The target is a periplasmic protein from Campylobacter concisus, or possibly one domain of it: MNKIRFLVMLLFIVCSTYAKDINLTGFYKNEPCNISIEITKNTNKAKYFYKIVDNNQTKSQGYISSIKSNGEGEFYIKFKKIDGMYENGSIVIQNYGNSMNEYNHFEDCDSKYLKFDK

The starting binder is a nanobody: QVQLQESGGGLVQAGGSLRLSCAVSGSVFGIPGAGWYRQAPGKQREFVASIDFGGSTKYRDSVKGRFTISRDNAKNTVYLQMNSLKPEDTAVYYCNAYAFPRGSSTVDEPYWGQGTQVTVSS

Structure prediction before any mutation:
Amino acid sequence: MNKIRFLVMLLFIVCSTYAKDINLTGFYKNEPCNISIEITKNTNKAKYFYKIVDNNQTKSQGYISSIKSNGEGEFYIKFKKIDGMYENGSIVIQNYGNSMNEYNHFEDCDSKYLKFDK
Amino acid sequence: QVQLQESGGGLVQAGGSLRLSCAVSGSVFGIPGAGWYRQAPGKQREFVASIDFGGSTKYRDSVKGRFTISRDNAKNTVYLQMNSLKPEDTAVYYCNAYAFPRGSSTVDEPYWGQGTQVTVSS
């Protein structure tokens, strides 16, 4: 009885710690499509600023509007209208949608999912 | 090398339930997009369900309300919960999923599994 309660409490603590300790700052690159994401943290706020550059031109920039943990070390991130997922030091972006929600964020890049590495 | 393996198929009476699993092996960054398709003898493969990057789902009209697609990125697994099964649901069910092969930063096409048989008796 007591061992089971203690184990469950430990699992909750570990999950909370990982969710609070994420650091998104850095420079992330997708080499095939020549796209980069630079994320910095405002010293006056607990908010991240991002800048996405597509072939040497700024595509999007601003404060990250949403960061949602799935509890497994993966974070869903919104760069305004661009959806991303952070895991293990990399960011993945969905470049284009489907027939019910059509969009294409990076027109010169034909891939559906793009992984950006430091 | 990325591979998909379906499981959980079998024989079930009409009105019953089955849960299909699709295990994705290899190096993946979660499962950003996945789907289920089915093919009955003598018919073309047809769409059943999909789940996109943000968790939005899409279903074939004939399965809406009965089938639920989900994923568990910690286990690299995609699921299809099938309730209120009907004889017309009988088919080989295939999963697909997007994944990044080793050394790749882009994915255009999903990987496909080999299929699992679902048979619904009346």

The site lies mostly on the target's strands, where M85, V92, Y113 and L114 sit among charged residues such as E87, K112 and K115. The nanobody reaches it with its binding loops, CDR1, CDR2 and CDR3. Positions run sequentially along each chain, with no antibody numbering scheme, and every replacement is in the binder. All structures and changes in binding described here are computed, not measured.

## Mutant 1: positions 32 and 53

Q: What do P32->R in CDR1 and F53->I in CDR2 do to the starting design?

A: The modelled interface deteriorates sharply, leaving no reliable placement. Binder P32 originally rests against target Y113, and F53 covers a patch including target M85, V92 and Y113. A long, charged arginine and a smaller, branched isoleucine may each fit poorly. The starting design stays.

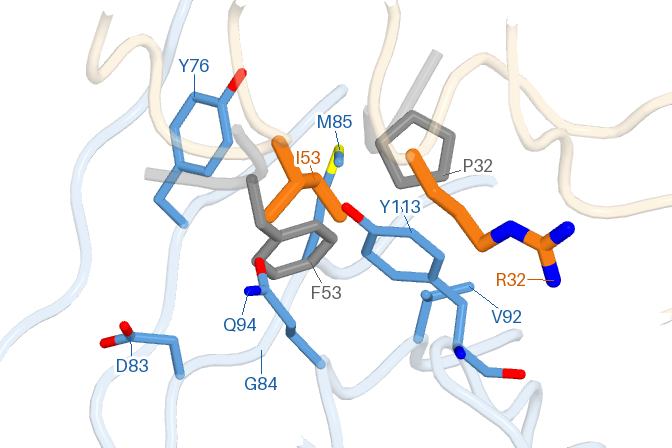
P32->R and F53->I on the earlier pose near target M85, V92 and Y113, with old side chains gray, new ones orange and target residues blue. These views use one predicted model apiece and draw its polar contacts as dashes; the discussion ignores those that don't recur across predictions.

## Mutant 2: positions 33 and 53

Q: How about G33->E in CDR1 with F53->M?

A: This is a better predicted binder. Where glycine only grazes target Y113, glutamate leans on it, hydrogen-bonds to it and forms a salt bridge with target K112. The flexible methionine settles against target G84, V92 and I93, a narrower patch than phenylalanine covers. The gain could come from either, and both carry forward in the best design so far.

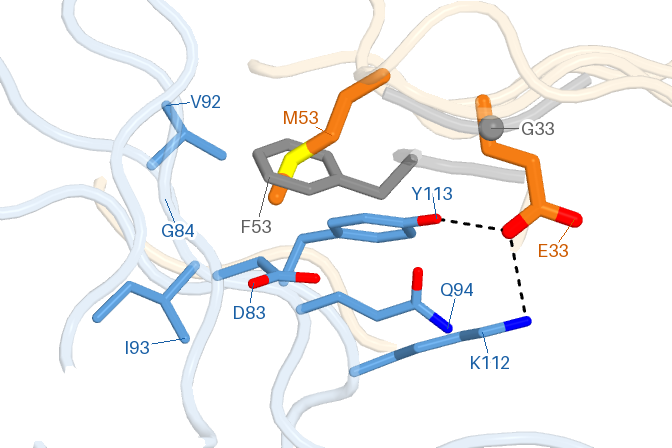
G33->E and F53->M with target G84, V92, I93, K112 and Y113.

## Mutant 3: positions 100 and 107

Q: What follows from F100->M and V107->A in CDR3?

A: The calculation strongly disfavors them and finds no convincing complex. Binder F100 normally lies against target V92, Y113, L114 and K115, while V107 pairs backbone to backbone with target K112 and Y113. Methionine lacks the flat ring, and alanine may hold an extended backbone less well than valine.

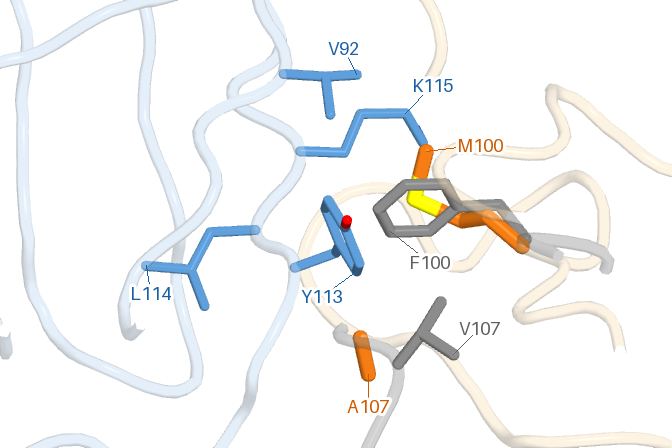
F100->M and V107->A on the earlier pose, beside target V92, Y113, L114 and K115.

## Mutant 4: positions 29 and 98

Q: And F29->R in CDR1 with Y98->Q in CDR3?

A: Expect a much weaker binder, with no dependable pose. Binder F29 had lain on target E87, N88, S90 and K115, and Y98 on target K112 and Y113. Both rings give way to flexible polar chains, probably costing buried surface.

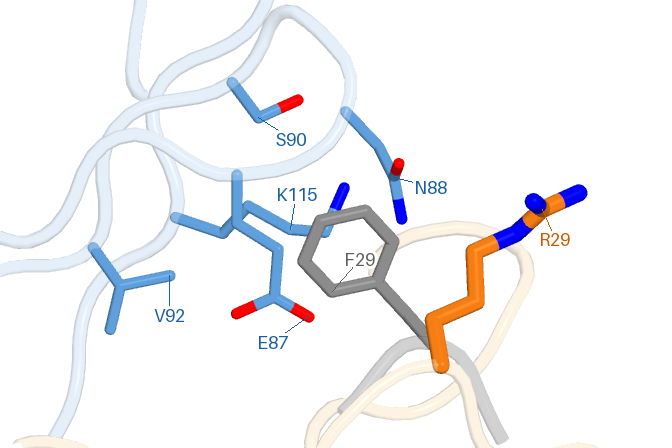
F29->R on the earlier pose, near target E87, N88, S90 and K115.

## Mutant 5: positions 100 and 108

Q: How does CDR3 take F100->L and D108->F?

A: The result is a far poorer predicted binder, whose position is uncertain. Leucine keeps the oily character of F100 but not its shape against target V92 and Y113. Phenylalanine's side chain cannot reproduce the hydrogen bond from binder D108 to target S111. Either could be responsible.

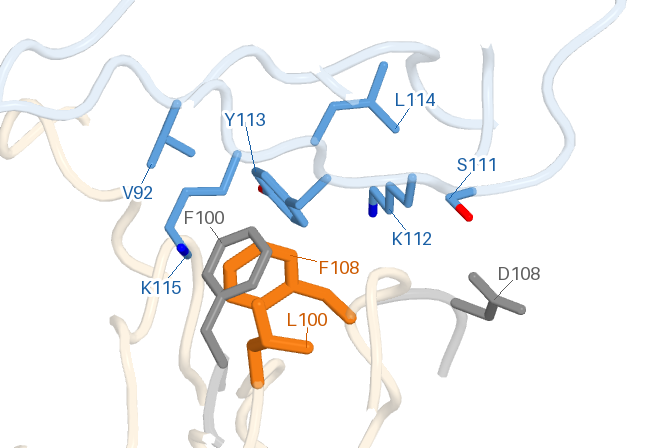
F100->L and D108->F on the earlier pose, with target V92, S111, Y113 and L114.

## Mutant 6: positions 32 and 104

Q: What happens with P32->F in CDR1 and S104->D in CDR3?

A: The pair is heavily disfavored and cannot be placed with confidence. Binder S104 only brushes target K115, so it has little contact to lose. As in mutant 1, the proline beside target Y113 is gone, suggesting that its compact, rigid ring matters, though neither mutant isolates it.

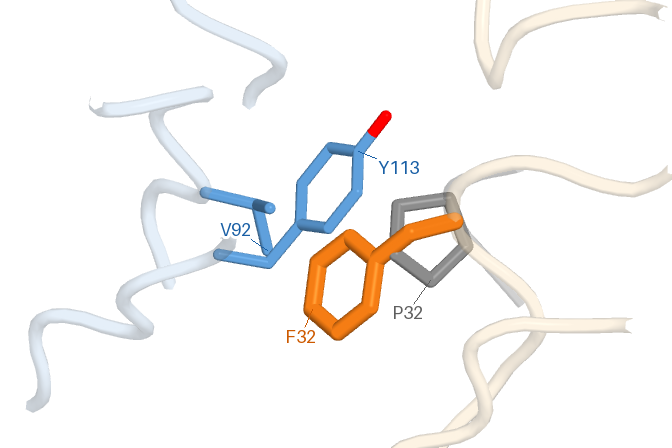
P32->F on the earlier pose, next to target V92 and Y113.

## Mutant 7: positions 104 and 106

Q: Where do S104->L and T106->R in CDR3 lead?

A: To a much poorer predicted binder, without a trustworthy pose. Binder T106 nestles against target P32 and S111, where arginine may be too long. Leucine also adds bulk at the fringe, near target K115.

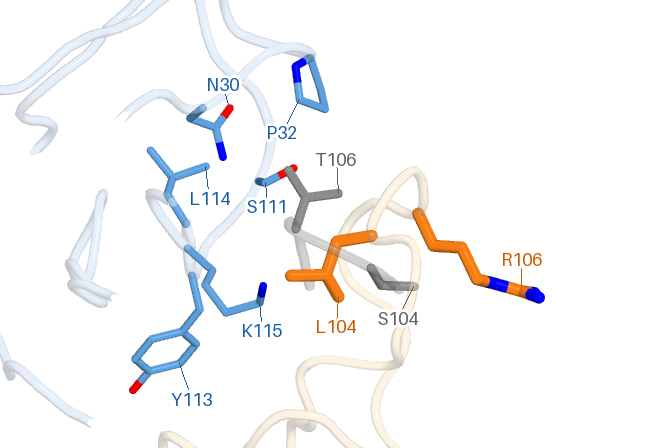
S104->L and T106->R on the earlier pose, near target P32, S111 and K115.

## Mutant 8: positions 29 and 106

Q: What about F29->M in CDR1 and T106->A in CDR3?

A: The modelled interface deteriorates badly, and no clear arrangement emerges. Methionine removes the ring lying over target E87 and K115, while alanine offers less surface to target P32 and S111. Both changes may leave gaps.

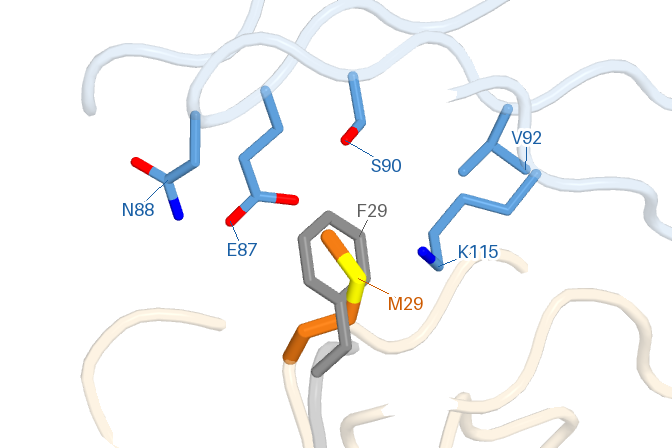
F29->M with target E87, N88, S90 and K115.

## Mutant 9: positions 58 and 106

Q: How do K58->A in CDR2 and T106->H in CDR3 fare?

A: This mutant is expected to be a weaker binder. Alanine gives up only a glancing contact with target M100. Histidine keeps threonine's contact with target S111 but loses target P32, and neighboring binder S105 trades side contact with target K115 for target P32. That hints at a disturbed CDR3, which new contacts from binder M53 do not offset.

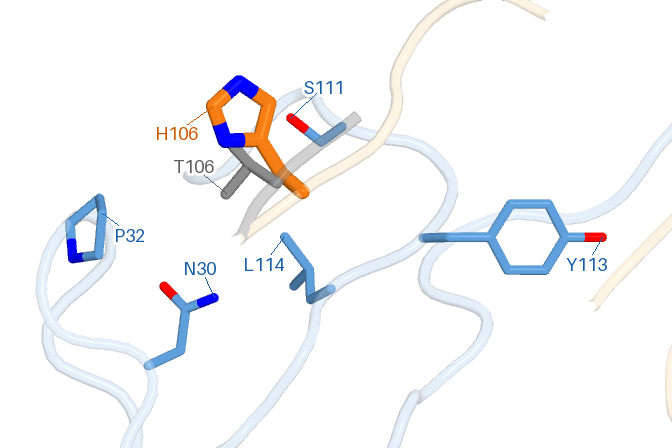
T106->H near target N30, P32 and S111.

## Mutant 10: position 29

Q: What does F29->W in CDR1 do by itself?

A: The modelled interface improves greatly. Tryptophan keeps target E87, S90 and K115 and trades N88 for the hydrophobic V92. Its broader ring plausibly covers this surface better, which also fits the losses with arginine and methionine. CDR2 adjusts too: binder D52 gains a hydrogen bond to target Y76, and M53 leaves its patch for target E87. This becomes the best design so far.

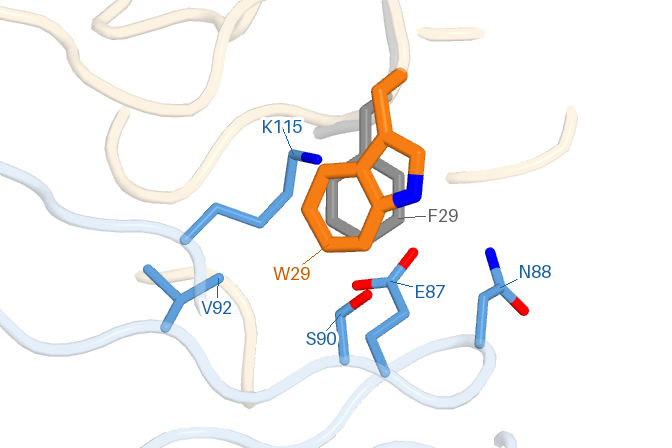
F29->W with target E87, N88, S90, V92 and K115.

## Mutant 11: positions 98 and 108

Q: What comes of Y98->E and D108->T in CDR3?

A: A far weaker binder is expected, and its pose is unreliable. Binder Y98 had been hydrogen-bonding to target K112 and resting on K112 and Y113. Glutamate complements lysine's charge but supplies no ring, and threonine may not reproduce aspartate's hydrogen bond to target S111.

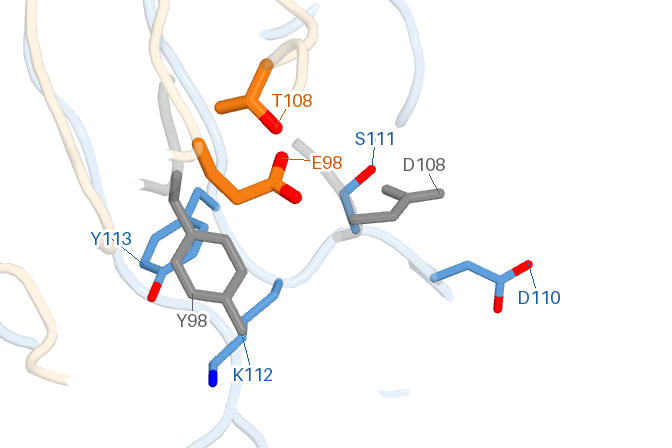
Y98->E and D108->T near target S111, K112 and Y113.

## Mutant 12: positions 54 and 104

Q: And G54->Q in CDR2 with S104->Y in CDR3?

A: The calculation disfavors them by a wide margin and settles on no credible complex. Binder G54 had made backbone hydrogen bonds to target N70 and Y76, which glutamine might disturb. Alternatively, tyrosine may crowd the loop near target K115, since every mutant replacing S104 has fared poorly.

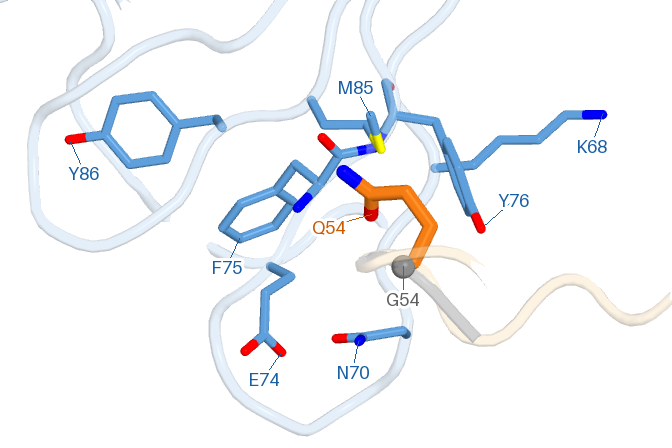
G54->Q on the earlier pose, near target N70, Y76 and M85.

## Mutant 13: position 52

Q: What is the effect of D52->S alone, in CDR2?

A: Predicted binding is essentially unchanged. Serine gives up aspartate's hydrogen bond to target Y76 and its contact with target M85. Hydrogen bonds from binder S56 and Y98 vanish too, so these links seem to contribute little, perhaps because water substitutes readily. The best design so far keeps D52.

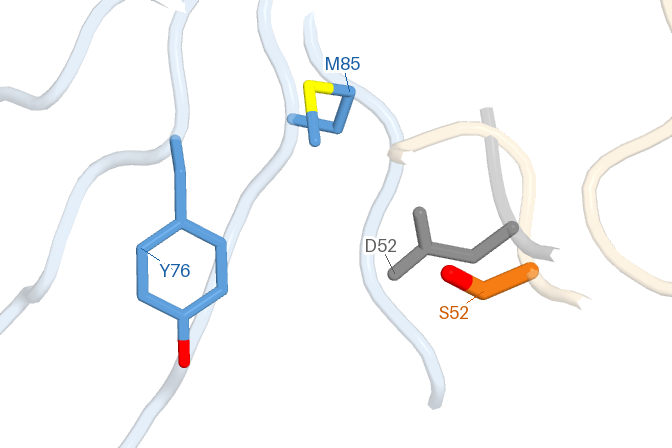
D52->S beside target Y76 and M85.

## Mutant 14: positions 54 and 55

Q: How does CDR2 respond to G54->F and G55->R?

A: The mutant is favored by the calculation. Both glycines had offered backbone hydrogen bonds to target Y76. Phenylalanine keeps its bond and lays a ring across target Y76, D83, G84 and M85, while arginine forms a salt bridge with target E72. Binder M53 also returns to target V92 and I93. Added burial and charge pairing may both help, and the two replacements join the best design so far.

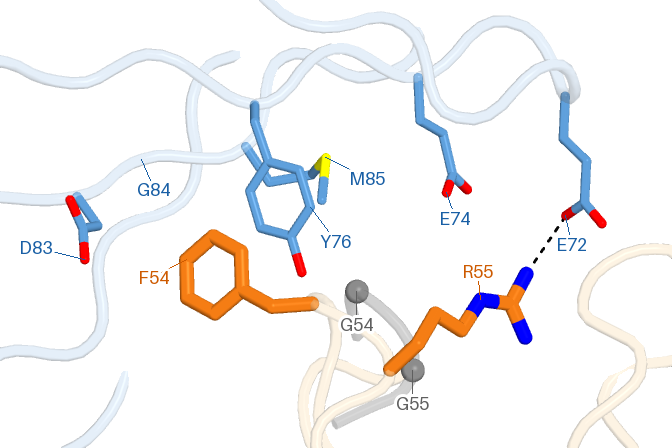
G54->F and G55->R near target E72, Y76, G84 and M85, with the old binder laid onto the new pose.

## Mutant 15: positions 105 and 106

Q: What do S105->D and T106->P do in CDR3?

A: They make a much poorer predicted binder. Aspartate loses serine's backbone hydrogen bonds to target N30 and K115, and proline moves from threonine's place at target P32 and S111 to Y113. The nanobody shifts, pulling W29 off target S90 and K115. Proline's constrained backbone may disrupt the pairing with the target strand.

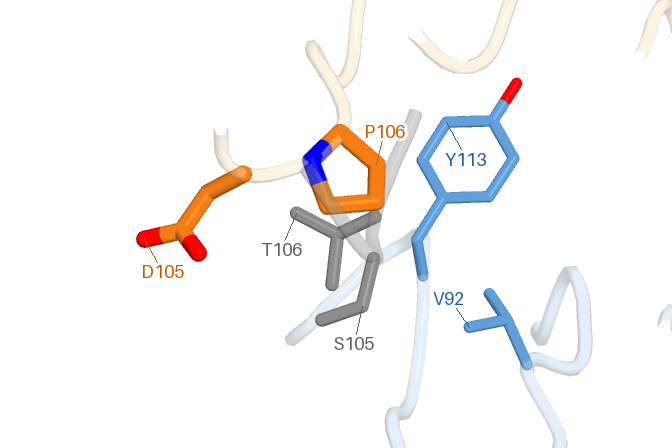
S105->D and T106->P with target V92 and Y113, the old binder laid onto the new pose.

## Mutant 16: positions 33 and 58

Q: What about E33->Q in CDR1 and K58->W in CDR2?

A: The calculation rates this about level with the best design so far, which stays. Glutamine loses the salt bridge to target K112 but keeps the hydrogen bond and contact with target Y113. Lysine had only skimmed target N98, and tryptophan finds no lasting partner. The charge at position 33 therefore appears dispensable.

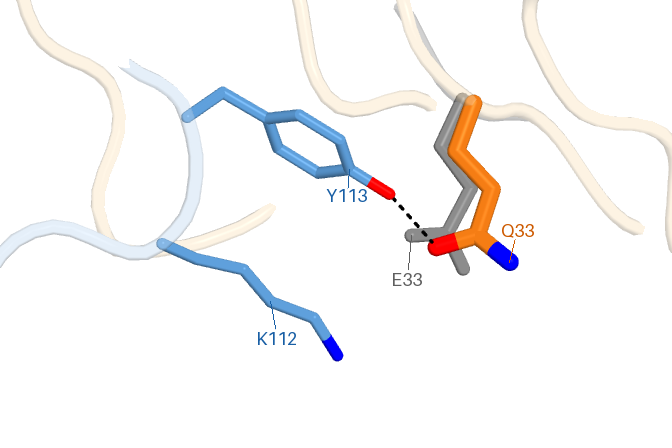
E33->Q with target K112 and Y113.

## The resulting design

Mutant 14 is the best overall, carrying F29->W, G33->E, F53->M, G54->F and G55->R. It has a confidently modelled interface and is expected to be a far stronger binder than the start.

Its sequence is: QVQLQESGGGLVQAGGSLRLSCAVSGSVWGIPEAGWYRQAPGKQREFVASIDMFRSTKYRDSVKGRFTISRDNAKNTVYLQMNSLKPEDTAVYYCNAYAFPRGSSTVDEPYWGQGTQVTVSS

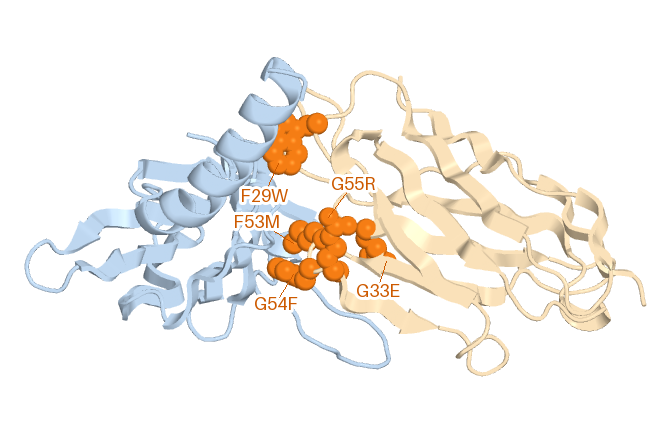
The final complex, with the target pale blue, the binder pale orange and side chains that differ from the start as orange spheres.

## What this target wants

The predictions favor a broad aromatic ring at binder position 29, over target E87, S90, V92 and K115. Tryptophan there is the only gain traced to a single replacement. In CDR2 they favor the combination of methionine at 53 against target V92 and I93, phenylalanine at 54 over target Y76 and M85, and arginine at 55 facing target E72. Position 33 suits glutamate or glutamine, each able to hydrogen-bond to target Y113.

They also favor preserving binder P32 and the original CDR3. That means the rings of Y98 and F100 around target Y113, the backbone pairing of S105 and V107 with the target's K112 to K115 stretch, and the small polar T106 and D108 by target S111. Avoid removing those rings, enlarging S104 or putting proline at 106, bearing in mind that these warnings all come from paired replacements. Binder positions 52 and 58 appear to matter little.